# Fitting an antibody to a tail fiber protein

A loop leucine stands out on the target, a tail fiber protein, where the heavy chain of an antibody Fv gathers around it. The light chain meets a neighboring strand.

Target sequence: MTIFIIDGTNPIMDAVGDQPTERSITLQNKGLSDITEPFTQVLVQAGQKVTFTLIGDEAHKQLLDNLDQINGLKGNVLQIVPTEAEEPTVPASGL

Starting Fv: VH: EVQLVQSGAEVKKPGESLKISCKGSGYTDTHYSIGWVRQMPGKGLEWMGIIDLDFLETRYSPSFQGQVTISADKSITTAYLQWSSLKASDTAMYYCARTEDGFNLAYWGQGTLVTVSS VL: DIVMTQTPLSSPVTLGQPASISCRSSQSLTDAFGFTYLSWLQQRPGQPPRLLIYDASTRASGVPDRFSGSGAGTDFTLKISRVEAEDVGVYYCMQTLKPPLTFGGGTKVEIK

A model of the two together, with the target as the first chain:
Amino acid sequence: MTIFIIDGTNPIMDAVGDQPTERSITLQNKGLSDITEPFTQVLVQAGQKVTFTLIGDEAHKQLLDNLDQINGLKGNVLQIVPTEAEEPTVPASGL
Amino acid sequence: EVQLVQSGAEVKKPGESLKISCKGSGYTDTHYSIGWVRQMPGKGLEWMGIIDLDFLETRYSPSFQGQVTISADKSITTAYLQWSSLKASDTAMYYCARTEDGFNLAYWGQGTLVTVSS
Amino acid sequence: DIVMTQTPLSSPVTLGQPASISCRSSQSLTDAFGFTYLSWLQQRPGQPPRLLIYDASTRASGVPDRFSGSGAGTDFTLKISRVEAEDVGVYYCMQTLKPPLTFGGGTKVEIK
């Protein structure tokens, strides 16, 4: 499994604020054509999913704004979906 | 609940045209596509192609490109499979299926039997 | 095109015994993110296909837990832990990575 980290922090703005928020984001392309998300430059091939870590609240807002624009033109084709575990984990026992 | 209802069985002669339908119903707030699958008598499944119901974009299997037309009417959530000139070898069961989570064929119509003979 | 090869062609089983079906793809269905684009379908006699398993190992809604899928890359397995009479039919693997979507040749499960 490959883990992609996209750091969207603004050093000037974030230096005076709280710790940057990390989010694990999975995008799914439900359409028949490949889509590149213009802010993150993440390519999501037709019918496929991509998982990445997005750092920063401003970056998260920018991503959401871009998804709204893409989906407004293309009919809800590129969506944030739940991030799935890569392999099953054995639950901790005995508590 | 998602349901796909296909048009009824057809008995045709070689050279005739045919258009069969697949009407979807049920709540959905997600983008989806309708695929068409052929099953010849006693044989396995063959993917024919797919249509995006929002943008009406199509993709065909190379084996069916130019042999059939896949289309849709978004306003009534209906996909179509169409032949301009049927052959006896087109005798088969034709299924439509709706995608969910990428290209997974999660919901299936009941099938349309097409019989092409003299 | 991604070629899907299924074995066995026919799997006669005694009621209550396990069945195991193999599927091999001509190229990896597992991507760099760890997502696997493999589905299993069940077709009972006289019925349309039904989605059993997607993403190699995730059961579709309403599918009993006696059905399990496993595998990654190019090798996949569907197991039925205790075959019941209603499990008679033909089982297909299907790659969902990219069009043209392709099916295995099918495996007929029947009670002997």

All structures here are computed models, and the binding outcomes are predictions drawn from them, not measurements. Antibody residues are marked VH or VL and numbered sequentially along each chain; unmarked residues belong to the target. Each variant is compared with the template, the best design so far, beginning with the starting Fv.

## Variant 1

Problem: VH E57 packs against target L32 and hydrogen-bonds to S33, VH T58 grazes L32, and the VH D101 backbone bonds to Q28. What does VH E57F+T58F+D101L do?

Solution: It brings a large predicted loss. No reliable pose emerges, but phenylalanine cannot reproduce the side-chain bond to target S33, which may contribute.

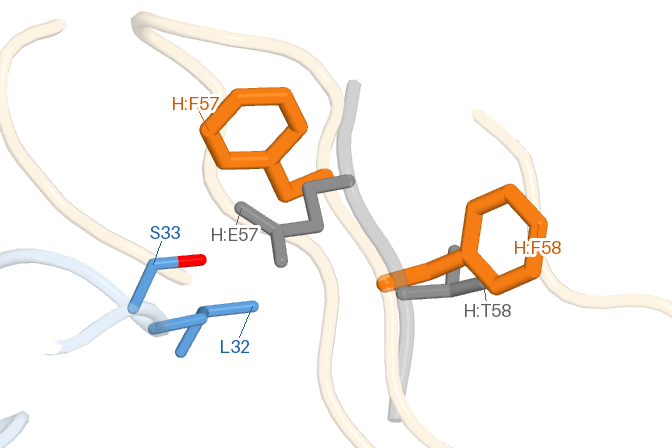
VH E57F+T58F overlaid on the template pose near target L32 and S33, with old side chains gray, new ones orange and target residues blue. Each close-up shows one of several predicted models, with close polar atoms joined by dashes; the text counts only contacts that most of the models share.

## Variant 2

Problem: VH D101N + VL Y37L changes the partner of target Q28 and a tyrosine that rests on Q48 and hydrogen-bonds to the K49 backbone. How does it rank?

Solution: Far lower, with no dependable pose. Leucine lacks both the ring and the hydroxyl, a plausible cause, though the VH mutation may share the blame.

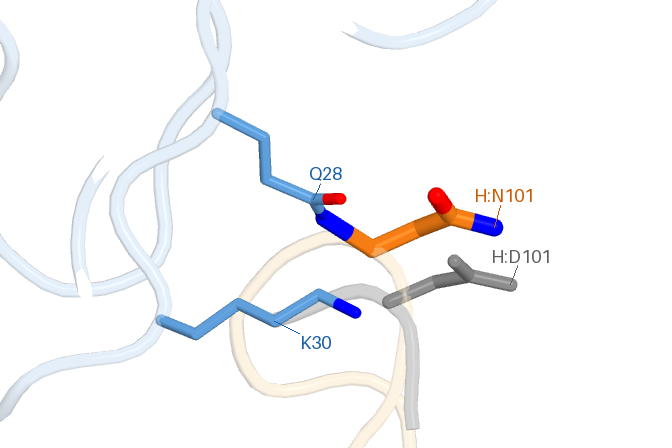
VH D101N beside target Q28 and K30.

## Variant 3

Problem: VH T58 brushes target L32, VL F33 lies against F4 and V50, and VL Y37 holds Q48 and K49. What follows from VH T58I + VL F33Y+Y37P?

Solution: Binding is predicted to weaken sharply. The new contacts are uncertain, but proline removes the tyrosine's hydrogen bond and may distort the antibody backbone.

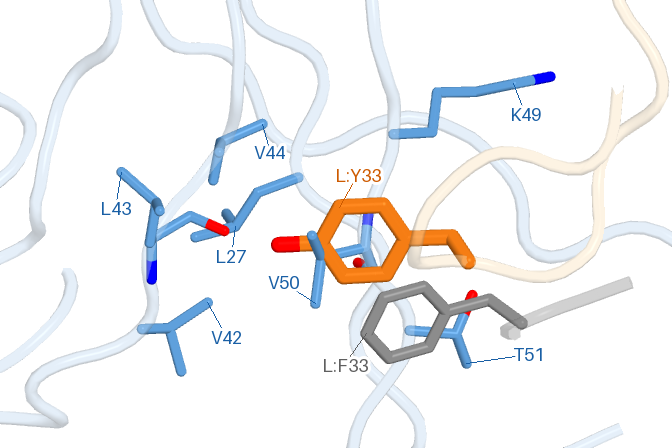
VL F33Y overlaid on the template pose near target K49, V50 and T51.

## Variant 4

Problem: VL A32 bonds through its backbone to target T2. How does VL A32L+F33I+Y37L fare, which also replaces the rings against target V50 and Q48?

Solution: The predicted loss is large, and the pose is unresolved. Branched aliphatic side chains preserve hydrophobicity, but probably not the shape or hydrogen bonding this strand suits.

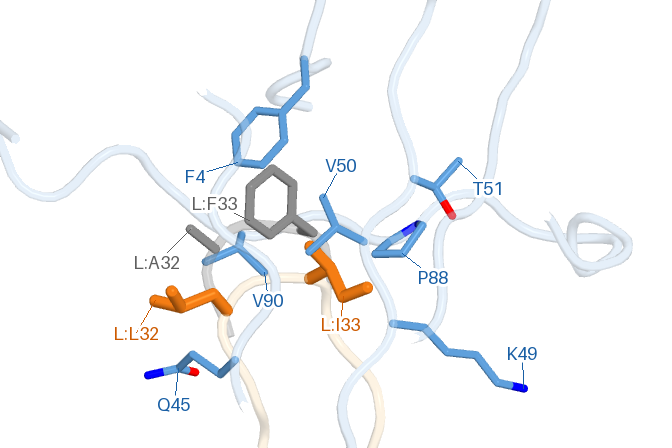
VL A32L+F33I with target F4, K49, V50 and T51.

## Variant 5

Problem: VH F55 covers target L73, K74 and G75, VL F35 leans on K49, and VL Y37 bonds to that lysine's backbone. What is the effect of VH F55L + VL F35L+Y37F?

Solution: It is predicted to be harmful. Without a trustworthy pose the cause stays open, although phenylalanine at VL 37 lacks the bonding hydroxyl.

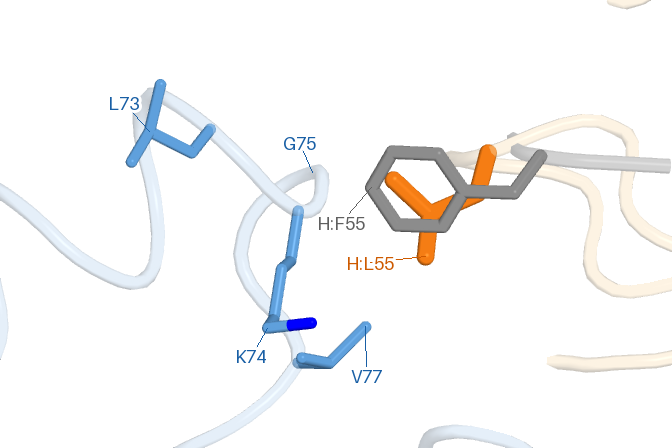
VH F55L beside target L73, K74, G75 and V77.

## Variant 6

Problem: VH S33 lightly touches target K30 and L32, and VH I51 just reaches L32. Where does VH S33Y+I51T rank?

Solution: It ranks lower, with no clear pose. Tyrosine may crowd the target loop, or threonine may loosen the VH domain's own packing.

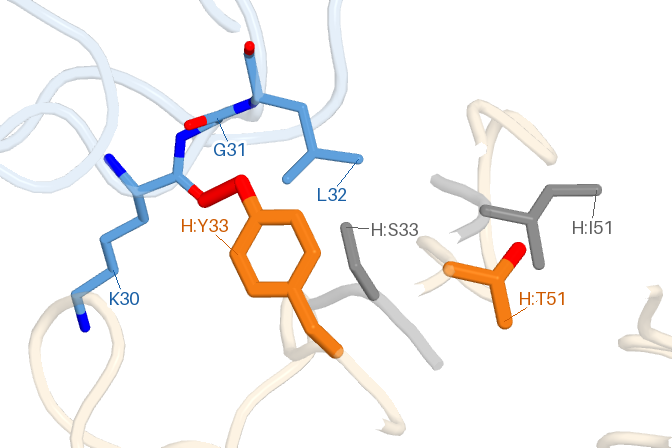
VH S33Y+I51T near target K30, G31 and L32.

## Variant 7

Problem: VH F103 sits against target L32, A46 and G47, VL A32 bonds to T2, and VL G34 skims M1 and E86. What happens with VH F103I + VL A32L+G34Y?

Solution: A large loss is predicted, and the placement is unreliable. Isoleucine may not span the surface the ring covers, and replacing glycine could strain the VL loop.

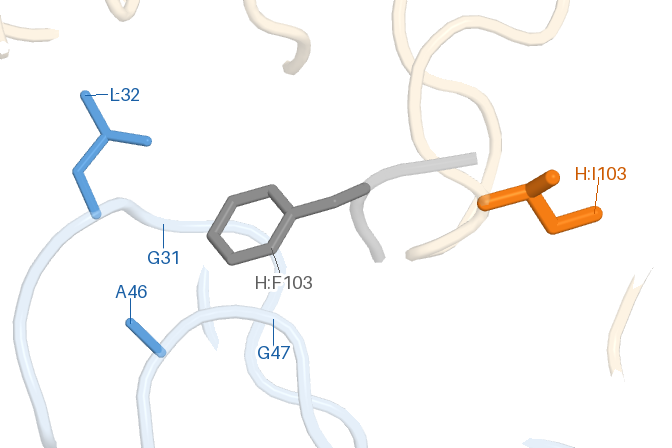
VH F103I overlaid on the template pose by target G31, L32, A46 and G47.

## Variant 8

Problem: VH S33N+D101L alters a serine bordering target K30 and L32 and the aspartate whose backbone bonds to Q28. Does it help or hurt?

Solution: The pair is predicted to weaken binding. No firm pose shows why, but leucine may suit the polar surroundings of target Q28 poorly.

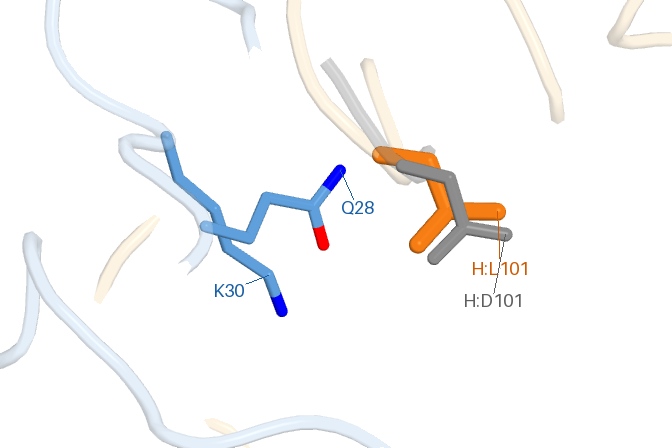
VH D101L beside target Q28 and K30.

## Variant 9

Problem: VH R59 presses on target L32 and bonds to its backbone, while VH G102 grazes Q28 and G47. How does VH R59H+G102E compare?

Solution: It ranks far lower and yields no credible pose. Glutamate may not fit where glycine sits, though its effect cannot be separated from the histidine's.

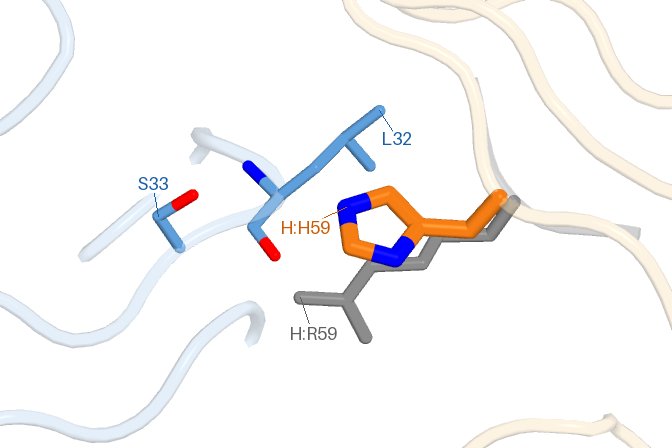
VH R59H beside target L32 and S33.

## Variant 10

Problem: VH D29 has no lasting target contact, VH F55 covers L73 through G75, and VL F35 meets K49. What does VH D29N+F55W + VL F35T bring?

Solution: A predicted loss, with the contacts undetermined. Tryptophan may be too bulky, or threonine too short to cover the hydrocarbon stem of target K49.

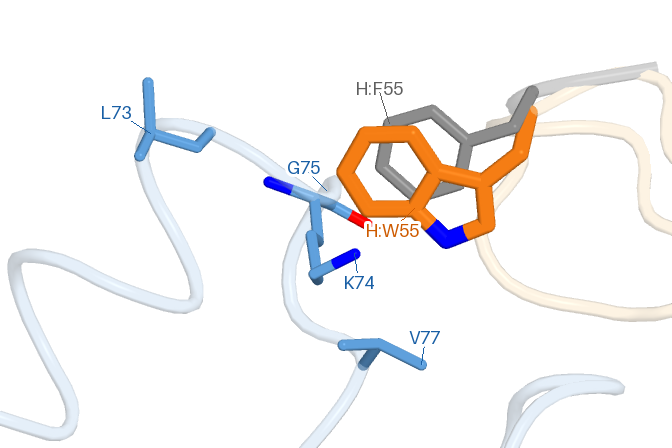
VH F55W overlaid on the template pose near target L73, K74, G75 and V77.

## Variant 11

Problem: VH R59 contacts target L32 and bonds to its backbone, while VL P99 makes no steady contact. What is the effect of VH R59S + VL P99L?

Solution: The predicted gain is large, and this variant becomes the template. VL L99 now packs against target L32, VH S59 only brushes it, and VH F55 leaves L73. Added hydrophobic contact probably outweighs the lost hydrogen bond, with serine perhaps making room, but neither mutation is tested alone.

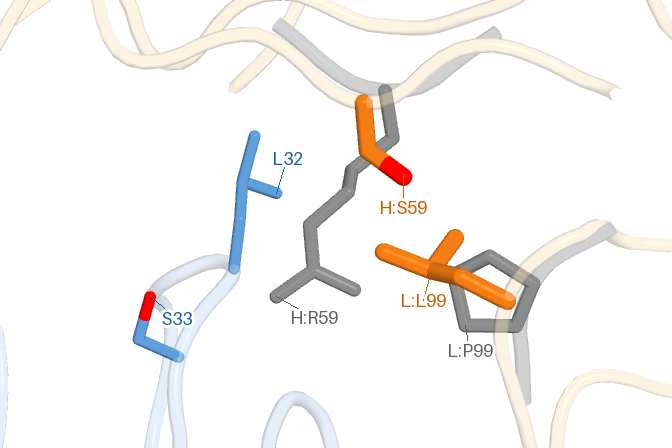
VH R59S + VL P99L near target L32 and S33.

## Variant 12

Problem: In this template, VH F55 rests on target K74 and V77, VL A32 bonds to T2, and VL F33 covers V50 and T51. How does VH F55T + VL A32S+F33N fare?

Solution: It is predicted to strengthen binding and becomes the template. VH T55 keeps target K74, VL N33 keeps V50, and VL S32 has no stable contact. These reduced contacts do not explain the gain; small polar residues may simply suit the interface rim.

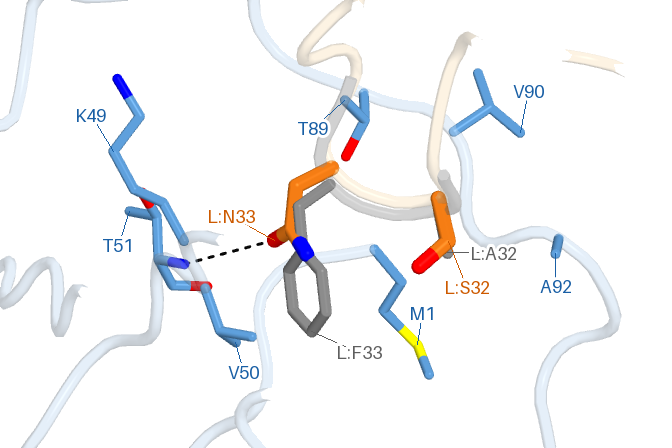
VL A32S+F33N with target M1, K49, V50 and T51.

## Variant 13

Problem: VH I51 and VH S59 both skim target L32, while VL Y37 engages Q48 and the K49 backbone. What follows from VH I51D+S59Y + VL Y37F?

Solution: It is predicted to be very harmful. The pose shifts, and VL F37 retains target Q48 but loses the K49 bond. VH Y59 still only skims L32, and VH D51 loses touch. The missing hydroxyl may matter, as may a charge at a normally buried VH position.

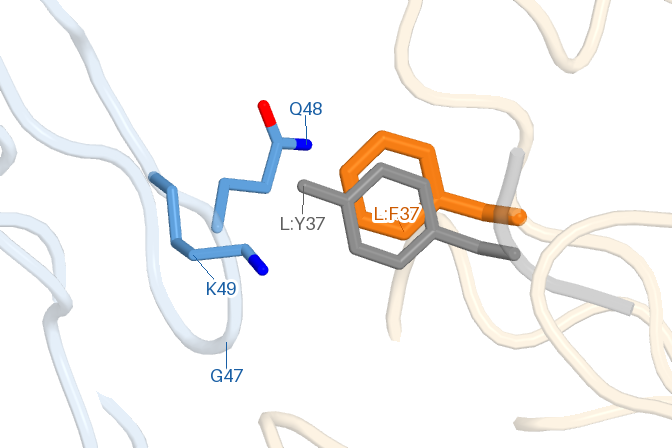
VL Y37F beside target G47, Q48 and K49.

## Variant 14

Problem: VH I50 packs against target L32, VL S32 has no regular partner, and VL N33 touches V50. Where does VH I50L + VL S32I+N33R rank?

Solution: Far below the template. In a shifted pose, VL I32 reaches target M1 and VL R33 adds a bond to the K49 backbone, but VH L50 scarcely meets L32 and VH T55 leaves K74. New rim contacts apparently cannot repay looser packing on the leucine.

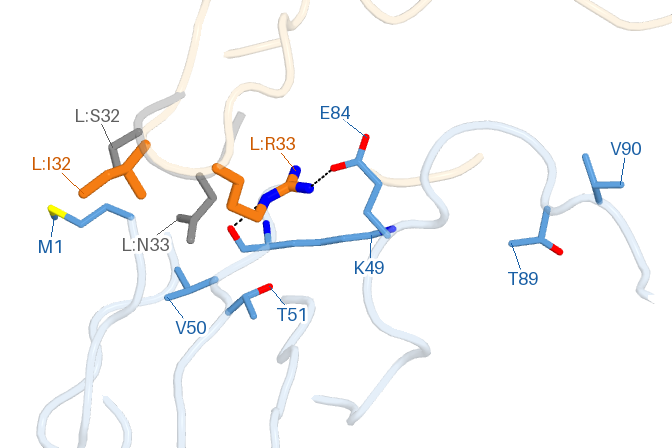
VL S32I+N33R with target M1, K49 and V50.

## Variant 15

Problem: VL D31 grazes target Q48 and K49, while VL L97 holds Q48 by packing and a backbone hydrogen bond. What does VL D31E+L97Y do?

Solution: Binding is predicted to weaken. VL Y97 keeps those interactions and VL E31 brushes target Q45 and Q48, but the pose moves. VH H31 trades its G75 bond for others, and packing on K74 and V50 is lost. The larger side chains may nudge the antibody out of place.

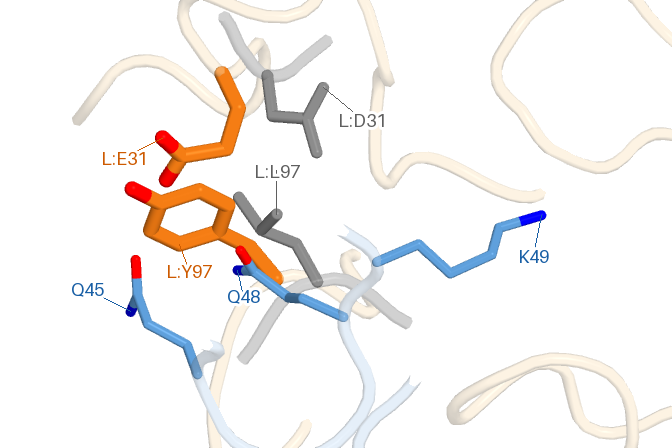
VL D31E+L97Y near target Q45, Q48 and K49.

## Variant 16

Problem: VL D31 borders target Q48 and K49, VL Y37 engages both, and VL D55, salt-bridged to K49 in the starting Fv, now has no steady contact. How does VL D31E+Y37I+D55R compare?

Solution: The result is a large predicted loss, with a shifted pose. VL E31 still borders the same residues, VL I37 loses contact, and VL R55 pairs with target E84 but lies near positive K49. Charge repulsion and the missing tyrosine probably outweigh the new salt bridge.

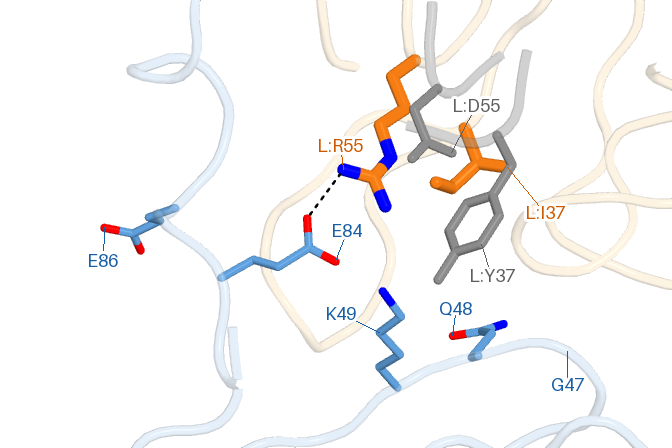
VL Y37I+D55R with target Q48, K49 and E84.

## What the target wants

Variant 12 is the best design, carrying VH F55T+R59S and VL A32S+F33N+P99L. It ranks far higher than the start, and its interface is modeled with moderate confidence.

Final Fv: VH: EVQLVQSGAEVKKPGESLKISCKGSGYTDTHYSIGWVRQMPGKGLEWMGIIDLDTLETSYSPSFQGQVTISADKSITTAYLQWSSLKASDTAMYYCARTEDGFNLAYWGQGTLVTVSS VL: DIVMTQTPLSSPVTLGQPASISCRSSQSLTDSNGFTYLSWLQQRPGQPPRLLIYDASTRASGVPDRFSGSGAGTDFTLKISRVEAEDVGVYYCMQTLKLPLTFGGGTKVEIK

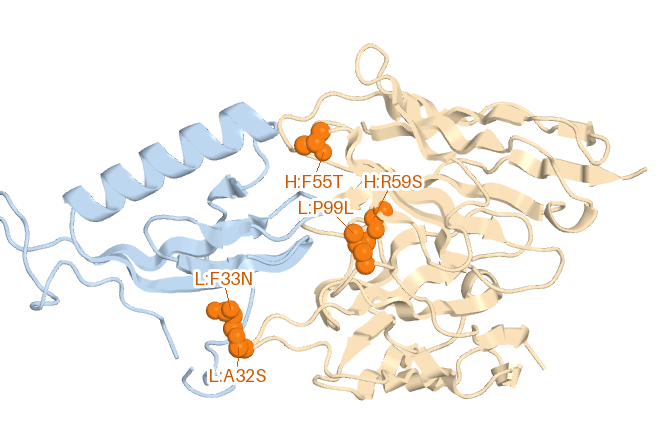
The final complex, with the target pale blue, the antibody pale orange and side chains that differ from the start as orange spheres.

The predictions favor enclosing target L32 with hydrophobic VH I50, VH F103 and VL L99, beside a small residue at VH 59. VH D52 and VH E57 complete the rim, the latter bonding to target S33.

Along target Q48 and K49, they favor tyrosine at VL 37 for its ring and hydroxyl, phenylalanine at VL 35 and leucine at VL 97. VH D101 supplies a polar partner for target Q28, and VH H31 lies against K30, N76 and V77 while bonding to G75. Small polar residues suit VH 55, VL 32 and VL 33.

The predictions disfavor replacing VL Y37, adding bulk at glancing contacts and placing positive charge near target K49. Every variant combines mutations, so these preferences for single positions remain inferences.